Scientist: The target is a thioesterase domain-containing protein from Asticcacaulis: MNNRFDGTTFVTTLKVRDSECDAQGVVNNANYLVYMEYARHEFMEAQGVTFADLVRDQVFLMVSHMEIDFVNSLSGGQVFDVESTVSRKGAKAIFAQRIVRVSDKAVCIRAQVEVISKINGKLTRGEFFDRFMPK

The starting antibody Fv, with heavy (HC) and light (LC) chains each numbered sequentially, is: VH: DVQLKQSGSSLVQPSQSLSVTCTVSGFSLTSSLVHWVRQSPGKGLEWLGVILADGSTLYNAAFISRLSITKDNSKSQVFFKMNSLQARDTAIYYCARHESSPGKPTSIDYWGQGTSVTVSS VL: DIQVTQTPSSLSASLGGKVTITCKTSQDIFDLLAWYQHKPGKGPRLLIHYASTLQPGIPSRFSGSGSGRDYSFSISNLEPEDIATYYCLQNFRTYTFGGGTKLEIK

This is the structural model for those sequences.
Amino acid sequence: MNNRFDGTTFVTTLKVRDSECDAQGVVNNANYLVYMEYARHEFMEAQGVTFADLVRDQVFLMVSHMEIDFVNSLSGGQVFDVESTVSRKGAKAIFAQRIVRVSDKAVCIRAQVEVISKINGKLTRGEFFDRFMPK
Amino acid sequence: DVQLKQSGSSLVQPSQSLSVTCTVSGFSLTSSLVHWVRQSPGKGLEWLGVILADGSTLYNAAFISRLSITKDNSKSQVFFKMNSLQARDTAIYYCARHESSPGKPTSIDYWGQGTSVTVSS
Amino acid sequence: DIQVTQTPSSLSASLGGKVTITCKTSQDIFDLLAWYQHKPGKGPRLLIHYASTLQPGIPSRFSGSGSGRDYSFSISNLEPEDIATYYCLQNFRTYTFGGGTKLEIK
């Protein structure tokens, strides 16, 4: 099990693959976005929403804005946690995400990710995201 | 030339506090973690807690209510305090370095000499 | 949190022989396991980290292997200085030592 959830923070554990690194063995900056996206999908799946459900229901989720701080690097062989918390801002879900290197607990990435939804091709008021909010 | 030198008391009365200072050299506290571990008679090694490079801490749940780890980066010192000692806390207490690295995963590699602590009646 | 079961608790072996010690964890720790030697009156000594990586200066007769939840540590060509207690440490979630293995050489 690579995921855990305490009701507030969802944590996905991943390992750096060599193909994700540049010639110096450090993770290419673009791949941090891939890790964060994977964690958001794992969060939704853990809440009972699969990719097949999104396709069946014609739900399209898009990142509309992202702010990222690159604090420390990751290298091949490192294990890391992607920590995710979710909140609402109007029609958007806001994913506050961190990437933490497990071996020494160093914070590598801090990010804010804004997500909007379209259902049947039309932008929504974010009703889809209400299922992820604390009750 | 990595070294961790420990101070502190050797004999403690029941219910009193233990304070140990770990003075480090050959590395920076801003790029390393410092762990605290004890070894009691008849028991193995027991992890107590760690202060991270950024100054945040993690504690063993069994000790969190009576344990405090702090540091002074400019003096290269880590401070360990444990309250309400009882006979079962008689042990050798160690501080130990864990280098923070973006490279391959790291582990505790250098240890202090140990501080022998006896809790008398 | 993560339970670490180290076996056996004690061993007796002959000079020049080989011993194997195991650590099992309650969950996958992604190879974040280290092995230590501890002698009375001294601080522990790191032998192996990241499951199988030999620490610089440690003789190659020490080895580590395993993955997932199952890890092994071996000493071959046993020497008198190998009399010690050996511990594993998981460092994936917080930090948990195994119960230790006291090695005697007969």

Colleague: Every structure and binding outcome here is predicted by computation, not measured.

Scientist: How does the first trial, HC G103K in CDR-H3, fare?

Colleague: It ranks better than the start and becomes the working design. The glycine's backbone hydrogen-bonds to target Gln78, whereas the lysine only grazes target Ser75, Gly76 and Gln78. However, HC Lys104 gains a backbone bond to Gln78, and HC Thr106 bonds to target Ser103. The benefit may come from how the loop settles.

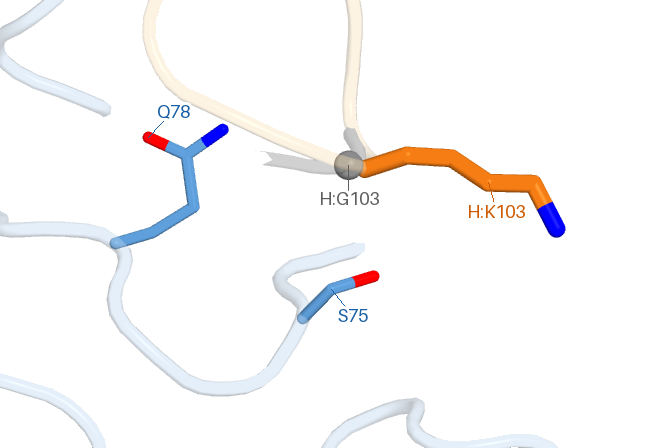
HC G103K is shown with the old residue gray, the new one orange, and target Ser75 and Gln78 blue. Each close-up shows one of several predicted models, with close polar atoms joined by dashes; a bond that most other predictions lack is treated as absent in the text.

Scientist: What about LC N91T in CDR-L3?

Colleague: The ranking is about the same, so asparagine stays. Both side chains merely brush target Val102 and Lys105, which may be why the swap matters little. HC Pro102 loses a backbone bond to target Gln78 at no evident cost.

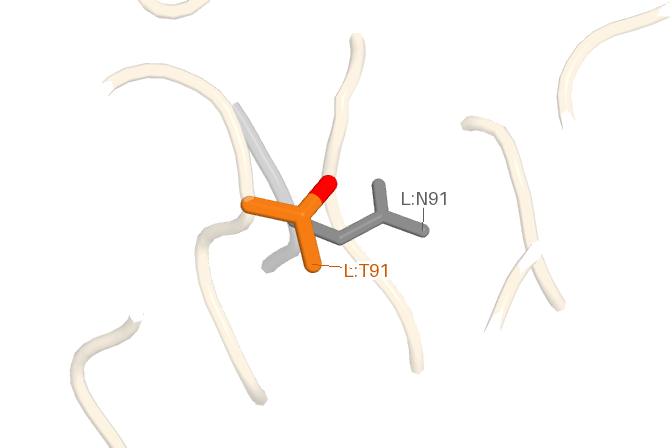
LC N91T is shown with no target residue near enough to draw.

Scientist: And HC P105D together with LC T94P?

Colleague: That pair ranks better, and both are kept. The HC proline hardly reaches target Gln78 and Ser103, while aspartate rests against both and hydrogen-bonds to Gln78, whose amide suits a carboxylate. In CDR-L3, the threonine has no lasting contact and the new proline just skims target Lys105. HC Pro102 and Thr106 each lose a hydrogen bond. Aspartate looks the likelier contributor, but this trial cannot separate the two.

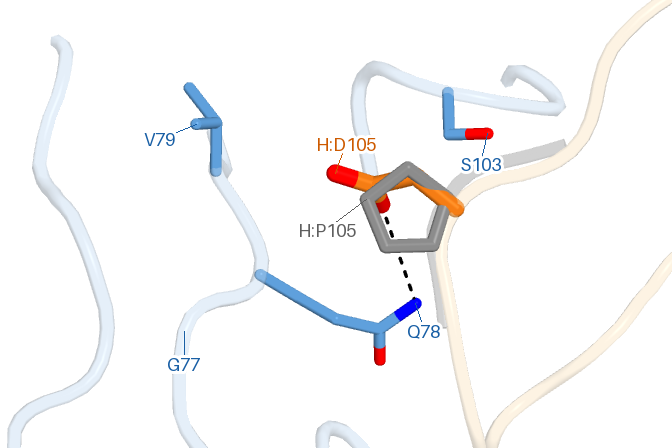
HC P105D appears with target Gly77, Gln78, Val79 and Ser103.

Scientist: What happens with HC S101A and LC F92L?

Colleague: They rank level with the working design, and neither is adopted. HC Ser101 makes backbone bonds to target Gln78, Arg101 and Asp104, and alanine retains only the last. The smaller LC leucine keeps the phenylalanine's contacts with target Val102 and Lys105 but loses Thr13. HC Lys104 also loses its bond, while HC Thr106 regains one. The contacts don't explain why the ranking holds.

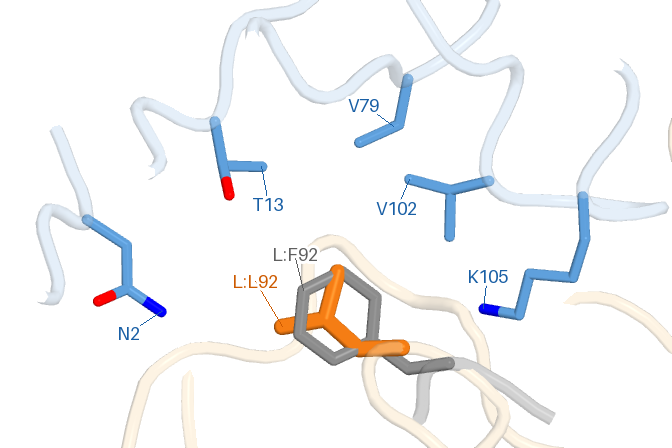
LC F92L is drawn with target Asn2, Thr13, Val79, Val102 and Lys105.

Scientist: How about HC L52Y with HC D105Q?

Colleague: There is little difference in rank, so the working design stands. In CDR-H2, tyrosine keeps leucine's contact with target Lys105 and adds Asp104. Glutamine gives up aspartate's bond to target Gln78, leaving only glancing contacts. Elsewhere, LC Asp31 gains a salt bridge to target Lys15, while HC Leu58 and LC Leu32 lose packing. Gains and losses may cancel.

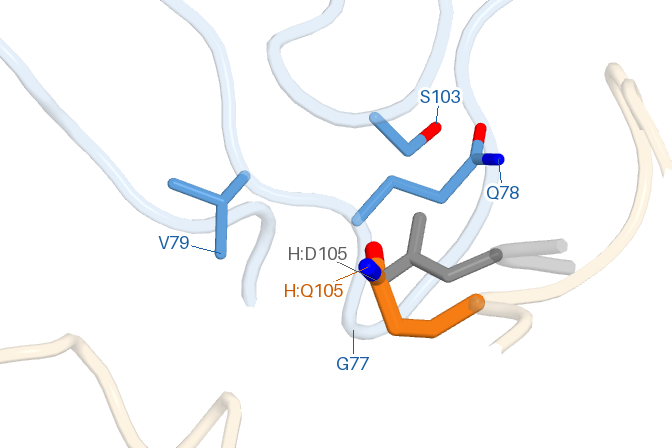
HC D105Q is shown with target Gly77, Gln78, Val79 and Ser103.

Scientist: What does HC K104V do?

Colleague: It leaves the ranking essentially unchanged and is set aside. Lysine and valine both bond to target Gln78 through the backbone, which suggests the side chain matters little. HC Asp105 picks up a bond to the backbone of target Val79.

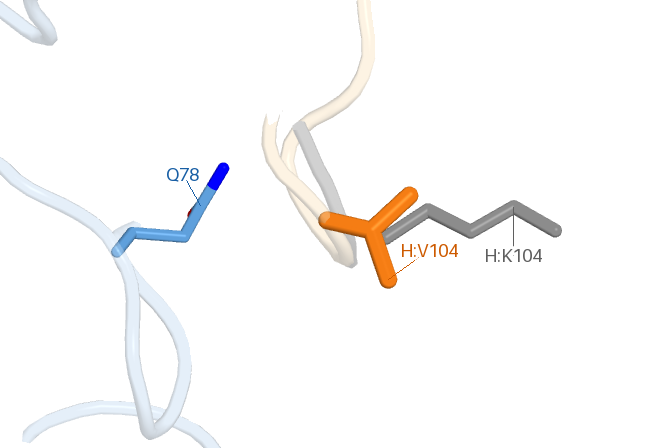
HC K104V appears beside target Gln78.

Scientist: Suppose HC K104V comes with HC P102D and HC S107P?

Colleague: The trio ranks better, and all three enter the working design. HC Pro102 lies against target Ser73, whereas aspartate hydrogen-bonds to it, keeping the backbone bond to target Ser75. Valine again preserves the bond to target Gln78, and HC Asp105 again reaches target Val79. HC position 107 makes no lasting contact either way. Since valine alone is neutral, the gain plausibly involves the new polar bond, loop stiffening by HC Pro107, or both.

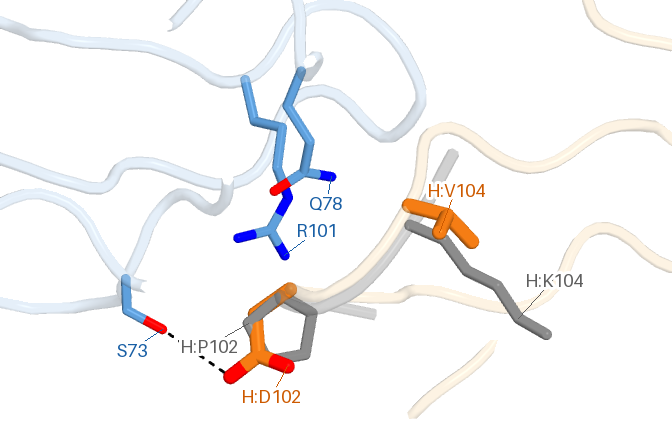
HC P102D and HC K104V are drawn with target Ser73, Gln78 and Arg101.

Scientist: Where does HC S100R land?

Colleague: It roughly ties, so serine remains. Serine both touches and hydrogen-bonds to target Asp104. Arginine keeps the packing but loses the bond, and brings its positive charge near target Arg101. LC Phe92 also loses its backbone bond to target Lys105. These shifts look unfavorable, so the contacts leave the tie unexplained.

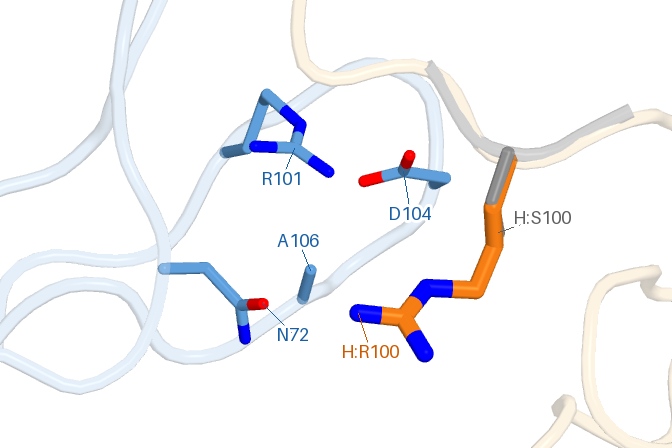
HC S100R is shown with target Asn72, Arg101, Asp104 and Ala106.

Scientist: And the trial of HC D105E?

Colleague: Glutamate ranks better and is carried forward. It still lies against target Gln78 and bonds to the Val79 backbone, though aspartate's bonds to target Gln78 and Ser103 disappear. Meanwhile, LC Asp31 forms a salt bridge with target Lys15, and LC Tyr50 settles against that lysine. HC His98 trades its bond to target Ser103 for packing. The extra methylene may let the carboxylate hold on while the LC sits more favorably.

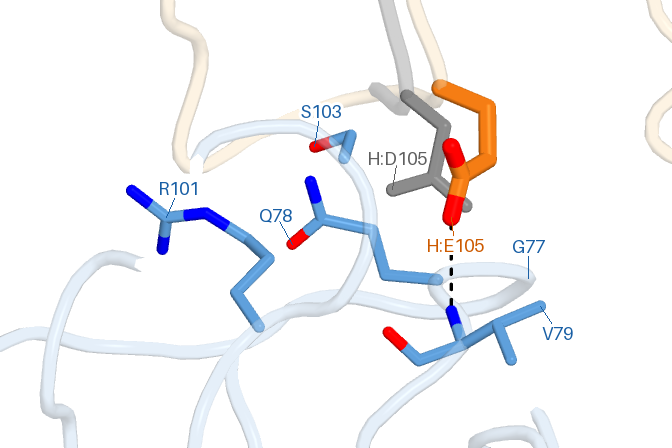
HC D105E appears with target Gly77, Gln78, Val79, Arg101 and Ser103.

Scientist: What comes of HC D102Y plus LC Y50S?

Colleague: The design ranks far worse, and both are dropped. The HC tyrosine leans on target Val26 and Ser73 but lacks aspartate's bond to Ser73. In CDR-L2, LC Tyr50 lies against target Lys15 and hydrogen-bonds to it and to the Gly77 backbone, and the short serine keeps none of this. Either loss could be responsible.

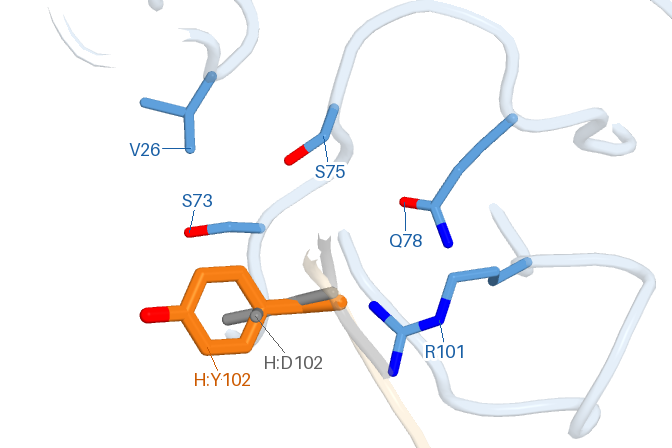
HC D102Y is drawn with target Val26, Ser73, Ser75, Gln78 and Arg101.

Scientist: How do LC D31R and LC L32K, in CDR-L1, compare?

Colleague: Together they rank much worse, so neither stays. Arginine removes aspartate's salt bridge to target Lys15 and finds no stable partner. Lysine keeps leucine's contact with target Val79 and adds Val102, but places a charge beside nonpolar side chains. HC Asp102 also loses its bond to target Ser73. Positive charge near Lys15 is a plausible problem, though neither change is isolated.

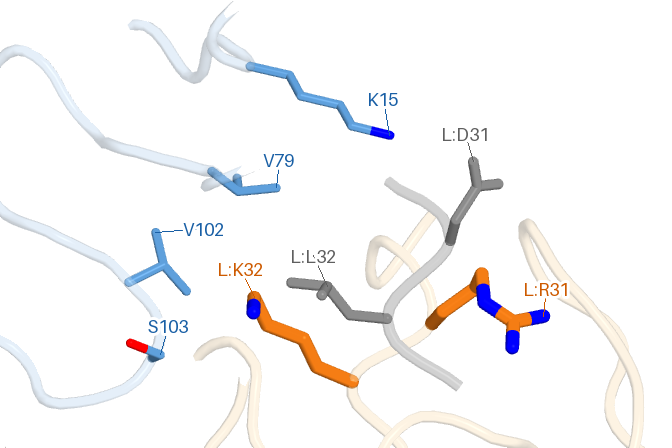
LC D31R and LC L32K are shown with target Lys15, Val79, Val102 and Ser103.

Scientist: What is the result of HC E105V?

Colleague: Valine ranks far worse, and glutamate is retained. Short and nonpolar, its side chain cannot bond to the target Val79 backbone and only brushes Gln78 and Ser103. LC Asp31 loses its salt bridge to target Lys15, and LC Tyr50 its packing there. Backbone bonds gained elsewhere apparently don't compensate.

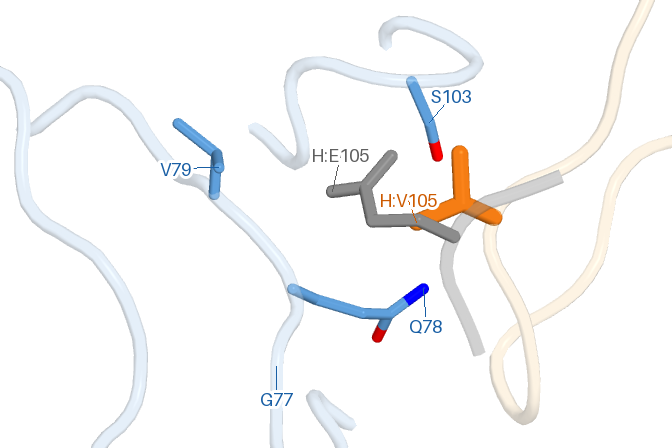
HC E105V appears with target Gly77, Gln78, Val79 and Ser103.

Scientist: And HC D102G?

Colleague: That ranks much worse than the working design, which keeps aspartate. Glycine makes backbone bonds to target Ser75 and Gln78, but the bond to Ser73 is gone. Neighbors shift too: HC Ser101 and Val104 lose their bonds to target Gln78 while HC Lys103 gains one. Both the missing carboxylate and a looser loop may contribute.

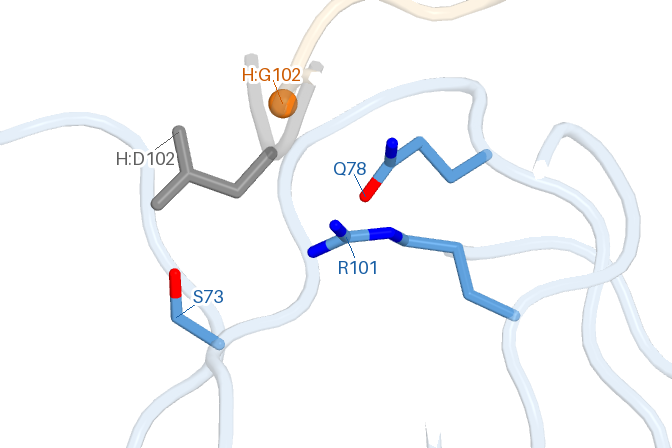
HC D102G is drawn with target Ser73, Gln78 and Arg101.

Scientist: What about HC E105L?

Colleague: It ranks far worse and is not kept. Leucine lies against target Gln78 as glutamate does, yet cannot bond to the Val79 backbone. The LC Asp31 salt bridge goes again, as does the contact between LC Leu32 and target Val79. Taken with valine, this suggests that packing cannot replace the polar group here.

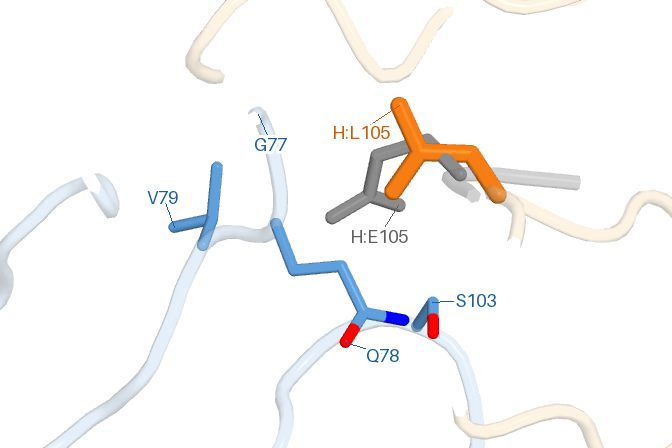
HC E105L is shown with target Gly77, Gln78, Val79 and Ser103.

Scientist: Which design is best overall?

Colleague: The one carrying HC P102D, G103K, K104V, P105E and S107P with LC T94P. It ranks far better than the start, and its interface is confidently predicted: VH: DVQLKQSGSSLVQPSQSLSVTCTVSGFSLTSSLVHWVRQSPGKGLEWLGVILADGSTLYNAAFISRLSITKDNSKSQVFFKMNSLQARDTAIYYCARHESSDKVETPIDYWGQGTSVTVSS VL: DIQVTQTPSSLSASLGGKVTITCKTSQDIFDLLAWYQHKPGKGPRLLIHYASTLQPGIPSRFSGSGSGRDYSFSISNLEPEDIATYYCLQNFRPYTFGGGTKLEIK

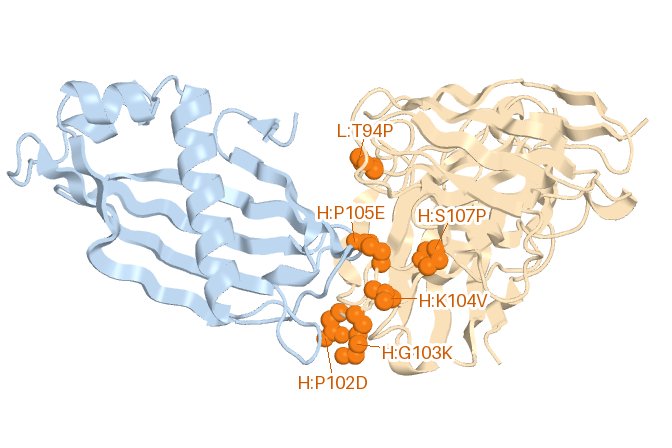
The whole final complex shows the target pale blue, the binder pale orange, and side chains that differ from the start as orange spheres.

Scientist: So what does this target want from a binder?

Colleague: The predictions favor a CDR-H3 with two acidic hydrogen-bond acceptors: HC Asp102 for target Ser73, and HC Glu105 for the target Val79 backbone. HC positions 101 and 104 bond through their backbones and seem more tolerant. Target Lys15 appears to suit an acid at LC position 31 and a tyrosine at LC position 50, although that evidence comes from paired changes.

Around these, LC Phe30, Leu32 and Phe92 cover the patch formed by target Thr13, Val79 and Val102, HC leucines meet target Asp104 and Lys105, and LC Arg93 pairs with target Asp81. The predictions argue against nonpolar residues at HC position 105, glycine at HC position 102, and a pair of positive charges at LC positions 31 and 32.